User: The target is a C1q domain-containing protein from Electrophorus.

Target sequence: HWKRNELRNTKAEMKTLQNESIVAFSAALVQSHEQKFGPVSASIPLVYRHVFTNVGNAYDPNTGNFRAPVRGVYQFMMHNLASASAVHPVSTLLMKNGQQVLMSYGFQVGPHFVTSSNGASLQLEAGDVVCVQLWENSTVFDSMNHHNTFSGHLLFTL

Starting binder sequence: MSFDKLLSLLVAADEFSYYEDGDNYILEAEFEDYDLYISIDSDGSVVEYEVNSDDPEIRAKAEAIRDAAAEAFAELFRRQ

Predicted complex (target, then binder):
């Protein structure tokens, strides 16, 4: 009897927290037409300005930054495409508070396009910033087909 | 950071992109009423600057972007 009421109260509290902390974004790199980014001999920010989703408004398309609104575990994904190159990989860095967390890397000599992708679940504190940098000497290419994306969402609060 | 300043000036752009061409850093930007092309050498100096408008107000905005780009790319280059 009393354990049923405790379970109901806990479930209601969890639903309220989940509804108040619904956070998801997905964005593509270019807004209107074909663009190339890189190569550059330093890692440089990529700003994904074409927003598909930004529930909770934690992603800022003017800066390319995601800022965690609450402590929790978040999933992030990067997907990249560029023309194949003999010298320039298709590579991006997922950055947390200015520190590299992981890299997406693709390289192919020959014609056509190369893709790369990577992702991770990250435990973040409120205010932590996650963004993407184009890796030094790397390229990405995008068009109205939105080949290059950055996305993330809150899995659960902690 | 000086790259954040550059990005703030590019908010109004319809599109922009950046890349190296030879030893130069290139920034291209398209706005509703003008286009901008900036080439910055490895020393951080602006070596080419093109704006397709004679409007003094547009040219002032483009000059601010040019200066911010030169500073931002010079800063990023030094971090290596």
């Amino acid at each position: 009897h009393w354990k049923r009421n405790e379970l109901r109260n806990t479930k209601a509290e969890m639903k309220t927290l989940q509804n108040e902390s619904i956070v998801a974004f997905s964005a593509a790199l270019v807004q209107s037409h074909e663009q190339k980014f890189g190569p550059v001999s330093a890692s440089i920010p990529l700003v994904y300005r074409h927003v598909f989703t930004n529930v909770g408004n934690a992603y800022d398309p003017n800066t390319g930054n995601f800022r965690a609104p609450v402590r929790g575990v978040y999933q992030f994904m990067m997907h990249n495409l560029a023309s194949a190159s003999a010298v320039h990989p298709v590579s991006t860095l997922l950055m947390k508070n200015g520190q590299q967390v992981l890299m997406s890397y693709g390289f192919q000599v020959g014609p056509h396009f190369v893709t790369s992708s990577n992702g991770a679940s990250l435990q973040l504190e409120a205010g932590d910033v996650v963004c993407v940098q184009l890796w030094e000497n790397s390229t990405v290419f995008d068009s109205m087909n939105h080949h290059n994306t950055f996305s993330g969402h809150l899995l659960f609060t902690l | 950071m000086s790259f954040d300043k550059l990005l703030s000036l590019l908010v109004a752009a319809d599109e922009f992109s950046y890349y190296e061409d030879g030893d130069n850093y290139i920034l291209e930007a398209e706005f509703e009423d003008y286009d901008l092309y900036i080439s910055i050498d490895s020393d951080g100096s602006v070596v080419e600057y093109e704006v397709n408008s004679d409007d003094p107000e547009i040219r002032a905005k483009a000059e601010a972007i040019r200066d911010a780009a030169a500073e931002a790319f010079a800063e990023l280059f030094r971090r290596q």

Reply: All structures and effects discussed here are model predictions, with no experimental test behind them.

User: The first trial changes binder leucine 7 to tyrosine, glutamate 20 to arginine and tyrosine 25 to leucine. What happens?

Reply: The combination is predicted to impair binding. The mutations lie in the first helix, first strand and second strand, respectively. Neither design has a reliable placement on the target, so contacts cannot explain the difference. The starting design remains the parent, meaning the best design so far.

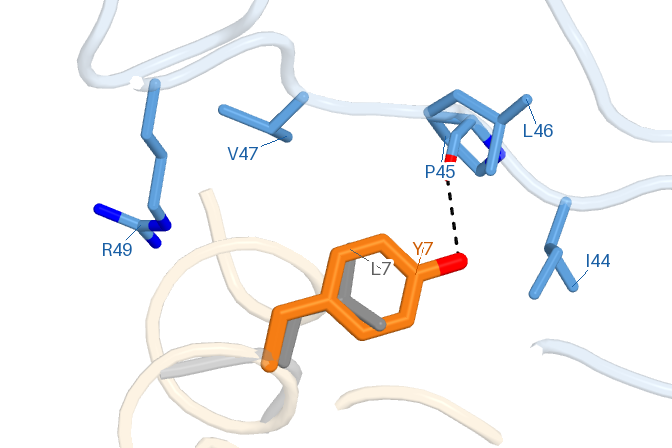
Binder leucine 7 to tyrosine near target Ile44, Pro45, Val47 and Arg49, with the parent overlaid on the new pose, the old side chain gray, the new one orange and target residues blue. Throughout, dashed lines are the polar contacts of just the one model drawn; the description keeps to bonds found in a majority of the models.

User: What about valine 11 to leucine with glutamine 80 to methionine?

Reply: This pair is computed to be unfavorable and is dropped. It adds hydrophobic character to the first helix and the chain's end, but the binder's position stays uncertain.

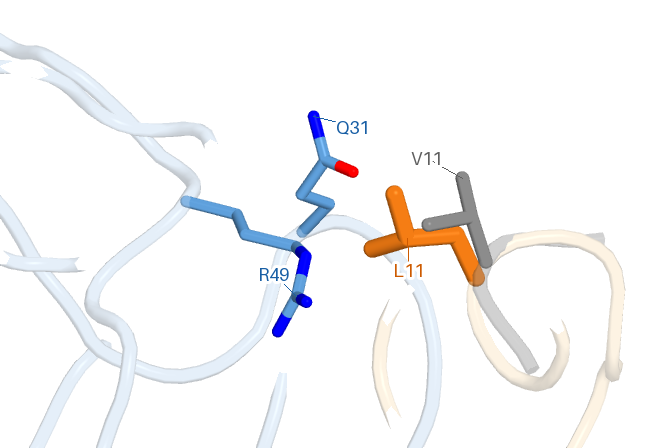
Binder valine 11 to leucine near target Gln31 and Arg49, with the parent overlaid on the new pose.

User: And phenylalanine 16 to leucine with glutamate 20 to proline?

Reply: The predicted effect is negative. Both mutations are in the first strand. Proline lacks the backbone NH used in strand pairing, which might contribute, though there are no dependable contacts to judge by.

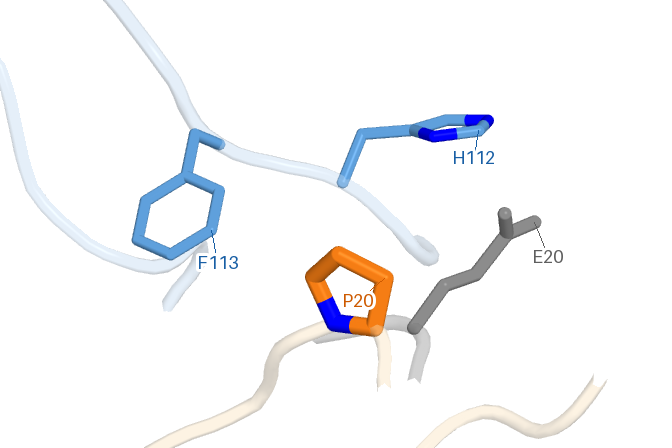
Binder glutamate 20 to proline near target His112 and Phe113, with the parent overlaid on the new pose.

User: Suppose phenylalanine 16 to leucine comes with glutamate 20 to alanine and leucine 76 to alanine.

Reply: That variant is inferior by the score. It shortens side chains in the first strand and second helix, and no well-defined complex emerges to show why it falls behind.

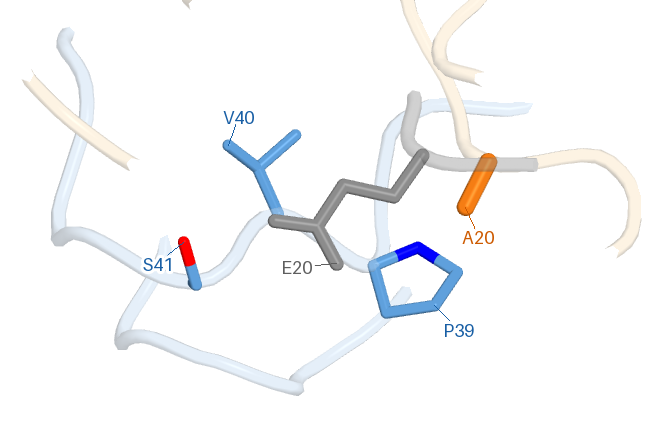
Binder glutamate 20 to alanine beside target Pro39, Val40 and Ser41.

User: How do leucine 7 to arginine, glutamate 20 to arginine and isoleucine 26 to serine fare?

Reply: Together they are predicted to impair binding. Losing hydrophobic side chains from the first helix and second strand could loosen the binder's fold, but the interface is too uncertain to interpret.

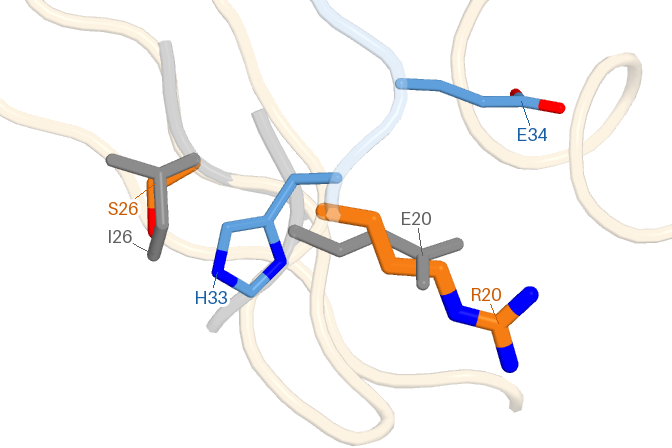
Binder glutamate 20 to arginine and isoleucine 26 to serine, with target His33 and Glu34 and the parent overlaid on the new pose.

User: What does leucine 7 to lysine with aspartate 14 to glutamate do?

Reply: Its predicted effect is negative. The first helix gains a positive charge and the first strand a longer acidic side chain, and the binder still has no credible placement.

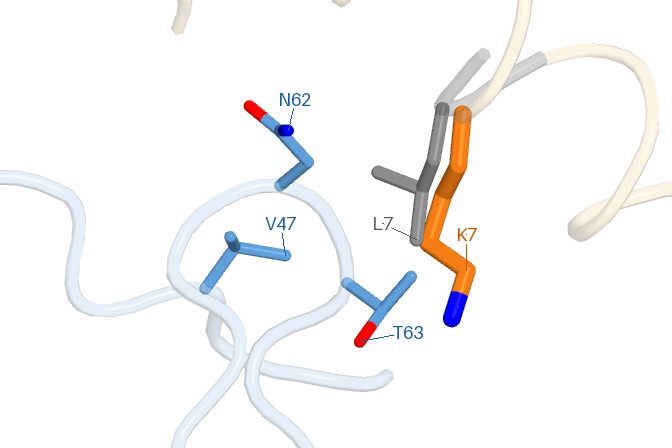
Binder leucine 7 to lysine near target Val47, Asn62 and Thr63.

User: And phenylalanine 16 to alanine alone?

Reply: Removing this ring from the first strand is computed to be unfavorable, with no trustworthy contacts to explain it. The starting design is still the parent.

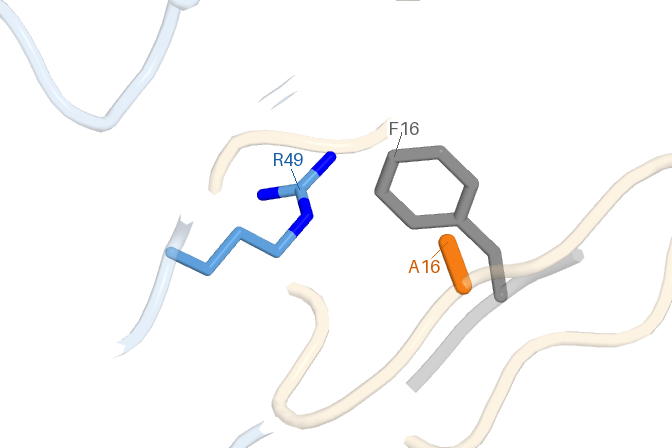
Binder phenylalanine 16 to alanine, with target Arg49.

User: What follows from glutamate 15 to serine and glutamate 20 to glutamine?

Reply: This pair is predicted to improve binding, and the binder now takes a defined position. In its first strand, Ser15 rests against target His33 and Gln35, while Gln20 contacts target Pro39 and forms a backbone-to-backbone hydrogen bond with it.

Both mutations replace a negative charge with a neutral polar group, which may ease the approach to a target strand carrying Glu34. Neither can be credited alone, and both enter the new parent.

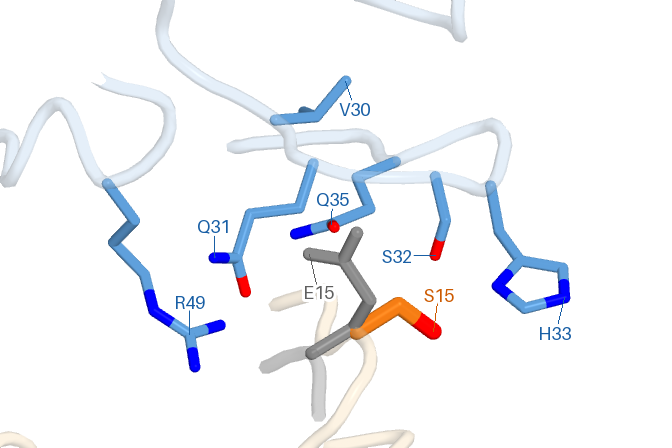
Binder glutamate 15 to serine among target Gln31, His33, Gln35 and Arg49.

User: On this parent, what does phenylalanine 16 to alanine do?

Reply: It is predicted to impair binding severely. Binder Phe16 lies against target Phe37 and Arg49, and its backbone hydrogen-bonds to target Gln35. With alanine, the defined pose is lost. An aromatic ring suits both another ring and arginine's flat charged group, and this arrangement appears to depend on that packing.

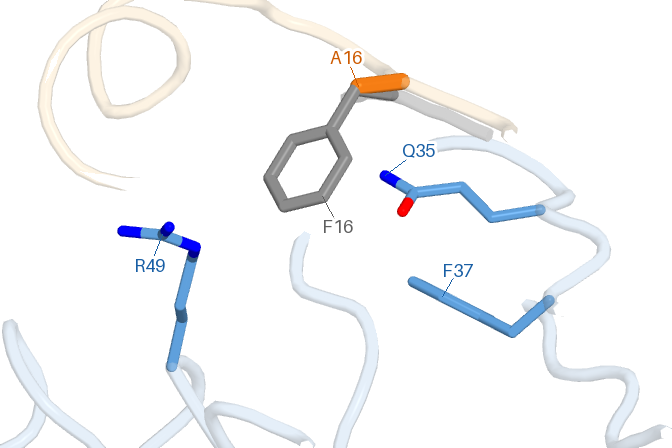
Binder phenylalanine 16 to alanine beside target Gln35, Phe37 and Arg49.

User: What about alanine 13 to aspartate, phenylalanine 16 to serine and tyrosine 19 to tryptophan?

Reply: The variant is far inferior by the score. In the parent, the backbone of binder loop residue Ala13 bonds to target Arg49, binder Phe16 meets target Phe37 and Arg49, and binder Tyr19 meets target Lys36 and Gly38. The variant cannot be placed reliably. Losing the ring at position 16 may be enough, given the previous trial, though the other mutations could contribute.

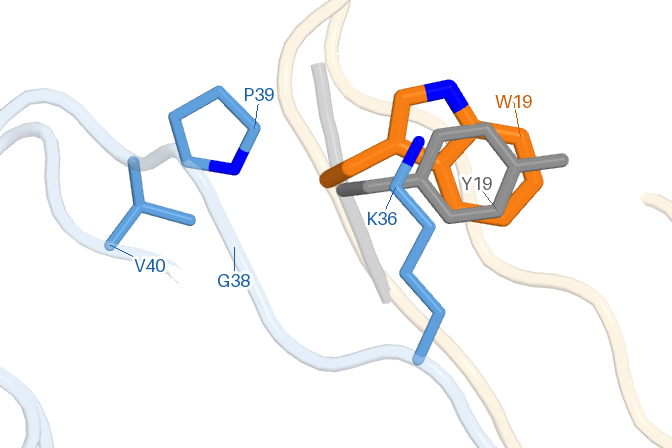
Binder tyrosine 19 to tryptophan near target Lys36, Gly38, Pro39 and Val40.

User: How does valine 11 to aspartate fare?

Reply: The predicted effect is strongly negative. Binder Val11, in the first helix, touches target Asn62 and hydrogen-bonds through its backbone to target Arg49. Aspartate could in principle pair with that arginine, yet no clear pose survives. Perhaps this parent cannot position the charge well enough to repay the cost of taking it out of water.

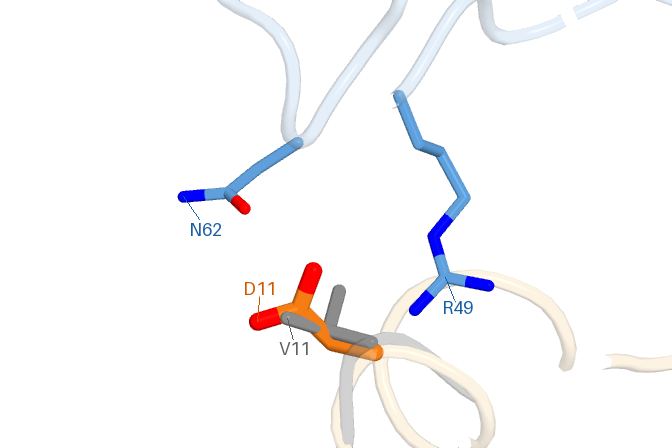
Binder valine 11 to aspartate, overlaid on the parent's pose near target Arg49 and Asn62.

User: And lysine 5 to glutamate?

Reply: This charge reversal is computed to be favorable and joins the parent. Neither residue at this first-helix position keeps a persistent contact with the target, so contacts do not explain the gain. An effect on the helix or on overall charge is possible.

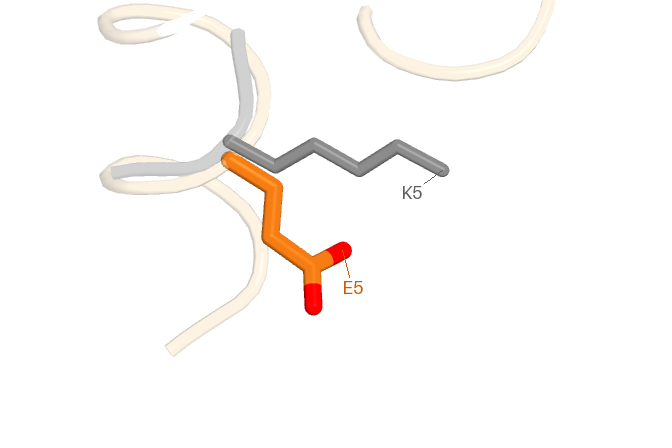
Binder lysine 5 to glutamate, with no target residue close enough to draw.

User: What happens with alanine 13 to threonine and phenylalanine 16 to histidine?

Reply: They are predicted to impair binding greatly. The placement becomes uncertain, taking with it binder Ala13's backbone bond to target Arg49 and binder Phe16's packing against target Phe37 and Arg49. Histidine is aromatic but smaller and more polar, so it may be a poor substitute, although the threonine's share is unknown.

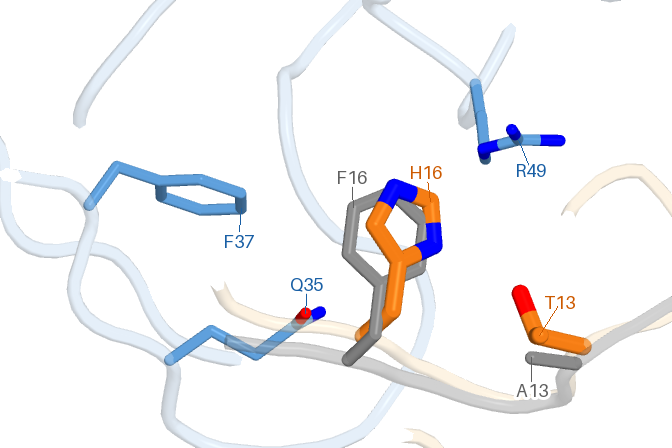
Binder phenylalanine 16 to histidine and alanine 13 to threonine, with target Gln35, Phe37 and Arg49.

User: Consider valine 11 to aspartate, serine 15 to tyrosine and glutamine 20 to arginine.

Reply: This set is computed to be highly unfavorable and leaves no dependable pose. It alters binder Val11 beside target Arg49 and Asn62, binder Ser15 against target His33 and Gln35, and binder Gln20 at target Pro39. The aspartate is already damaging alone, so the trial says little about the two bulkier strand residues.

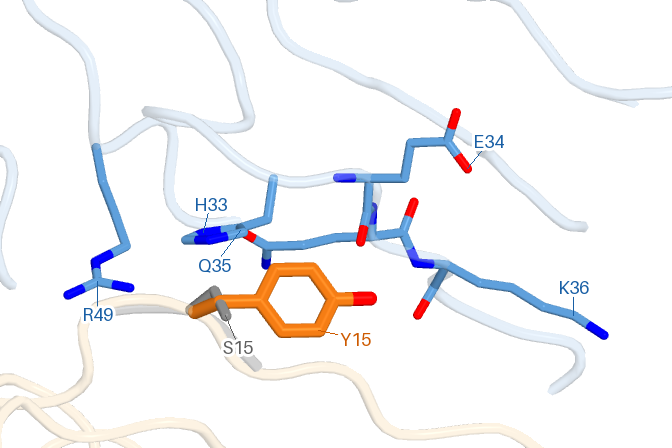
Binder serine 15 to tyrosine, overlaid on the parent's pose near target His33, Glu34, Gln35 and Lys36.

User: What about aspartate 4 to glutamate with serine 15 to proline?

Reply: The result is inferior by the score. Binder Glu4 packs against target Pro45, which Asp4 only grazes, and binder Pro15 keeps the contacts with target His33 and Gln35. New hydrogen bonds link the binder's Leu10 backbone to target Arg49 and binder Asp14 to target Ser32. These added contacts do not account for the decline, which might reflect proline's poor fit in a strand.

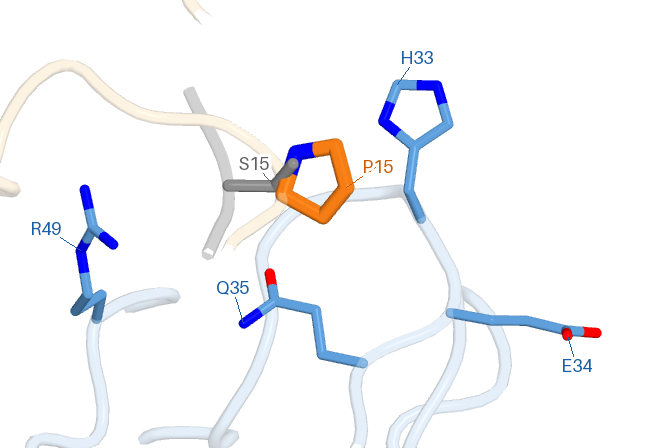
Binder serine 15 to proline beside target His33, Glu34, Gln35 and Arg49.

User: And leucine 7 to methionine with serine 17 to glutamine?

Reply: The predicted effect is large and negative. Binder Leu7 only brushes target Pro45 and Val47, while binder Ser17 sits against target Lys36 and hydrogen-bonds to its backbone. The variant has no settled position. Glutamine may be too long to reproduce serine's bond, but the two mutations are not separated.

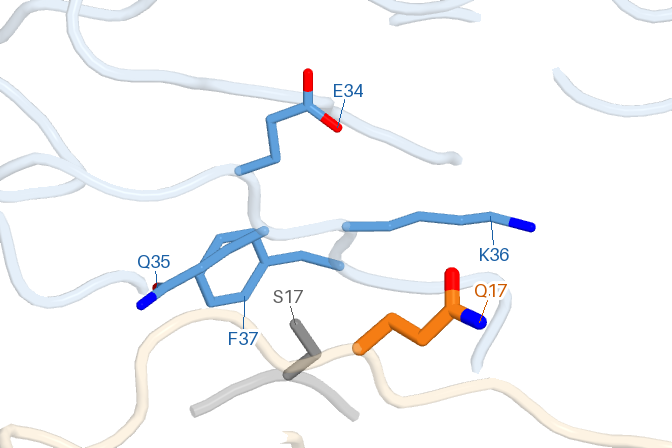
Binder serine 17 to glutamine along target Glu34, Gln35, Lys36 and Phe37.

User: What does aspartate 4 to alanine do?

Reply: It is predicted to impair binding sharply, and the pose becomes unreliable. Binder Asp4 makes only glancing contact with target Pro45, too little to explain so large an effect. Its charge, or a role near the start of the helix, may matter. The parent keeps Asp4.

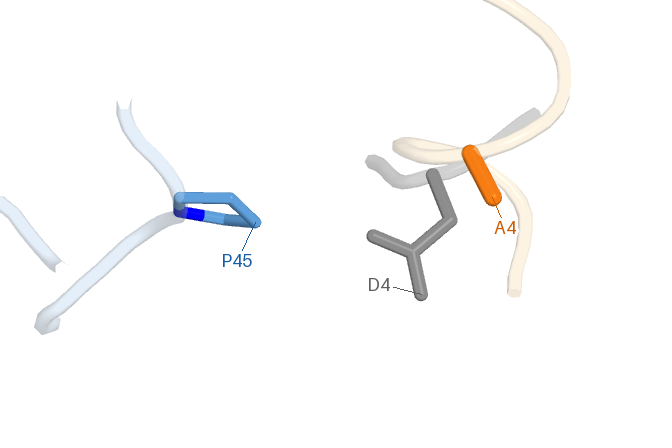
Binder aspartate 4 to alanine near target Pro45.

User: How do leucine 7 to tyrosine, valine 11 to aspartate and phenylalanine 16 to alanine fare together?

Reply: The combination is superior by the score and becomes the parent. The binder shifts on the target. Where Leu7 makes only light contact, binder Tyr7 packs against target Phe37 and Val47 and hydrogen-bonds to the backbone of target Pro45. Binder Asp11 trades valine's backbone bond and its contact with target Asn62 for a salt bridge to target Arg49 and packing against that residue and Gln31. Binder Ala16 gives up the ring's contacts, rests on target Gln35 and pairs backbone to backbone with target Glu34 and Lys36.

Elsewhere, binder Asp14 gains backbone pairing with target Glu34, binder Phe3 meets target Pro45, and binder Gln20 reaches target Val40. The hydrogen bonds from binder Ala13 to target Arg49 and from binder Ser17 to target Lys36 disappear, as does binder Ser15's contact with target Gln35.

The mutations at positions 11 and 16 are each very damaging alone in an earlier parent. A plausible reading is that Tyr7 takes over packing on target Phe37, while the small Ala16 lets the strands pair and Asp11 finds its partner. No trial isolates the tyrosine, so the gain belongs to the set.

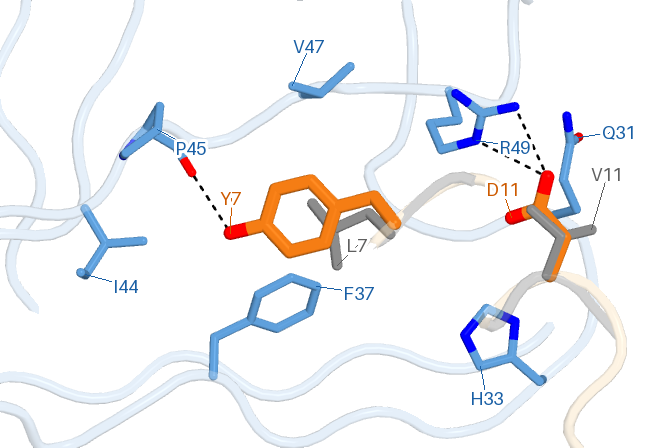
Binder leucine 7 to tyrosine and valine 11 to aspartate among target Gln31, Phe37, Pro45, Val47 and Arg49, with the parent overlaid on the new pose.

User: What about tyrosine 18 to isoleucine?

Reply: This mutation is predicted to improve binding and is kept. Binder Tyr18, in the first strand, pairs through its backbone with target Lys36 and Gly38 and packs against target Phe37, Gly38 and Ile44. Ile18 retains the backbone bonds but loses that packing, so contacts alone do not explain the gain. Isoleucine's branched side chain favors a strand conformation and may steady the pairing.

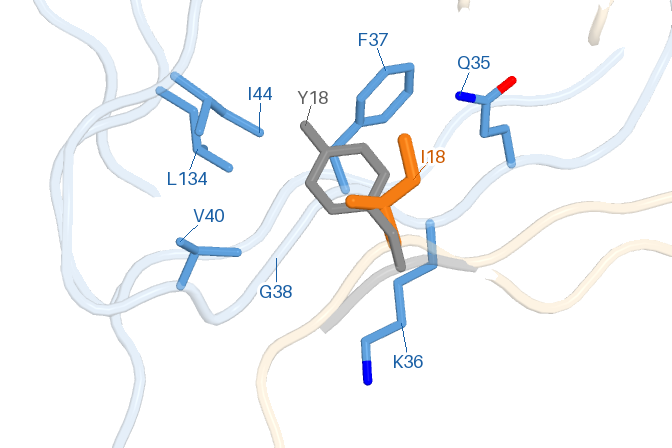
Binder tyrosine 18 to isoleucine near target Lys36, Phe37, Gly38 and Ile44.

User: Which design is best overall?

Reply: The one carrying Ile18 is far superior to the start by the score, and its interface is predicted with confidence. It combines lysine 5 to glutamate, leucine 7 to tyrosine, valine 11 to aspartate, glutamate 15 to serine, phenylalanine 16 to alanine, tyrosine 18 to isoleucine and glutamate 20 to glutamine.

Final binder sequence: MSFDELYSLLDAADSASIYQDGDNYILEAEFEDYDLYISIDSDGSVVEYEVNSDDPEIRAKAEAIRDAAAEAFAELFRRQ

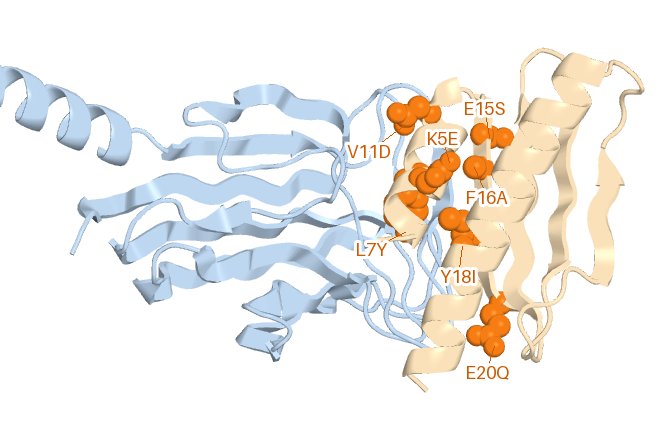
The whole final complex, with the target pale blue, the binder pale orange and side chains that differ from the start as orange spheres.

User: What does this target want from a binder?

Reply: The predictions favor a binder strand that pairs with the target backbone from Glu34 to Pro39, through binder positions 14, 16, 18 and 20. Isoleucine is preferred to tyrosine at 18, and neutral serine and glutamine are jointly preferred to glutamates at 15 and 20. In the final model, binder Gln20 also lies against target Val40 and hydrogen-bonds to target Ser41.

Beside that strand, they favor a helix offering tyrosine at 7 to target Phe37, Val47 and the Pro45 backbone, and aspartate at 11 to target Arg49, together with a small alanine at strand position 16. Hydrophobic contacts surround this core, with binder Phe3 on target Ile44 and Pro45, binder Tyr25 on target Val40, and binder Leu76 on target Ile44. Acidic residues are favored at binder positions 4 and 5, though only Asp4 ends up touching the target, at Asn62 and Thr63.

The predictions argue against alanine at binder position 4 and, more tentatively, against proline in the pairing strand. They also argue against removing binder Phe16 or introducing Asp11 in isolation, since those mutations are favorable here only together and alongside Tyr7.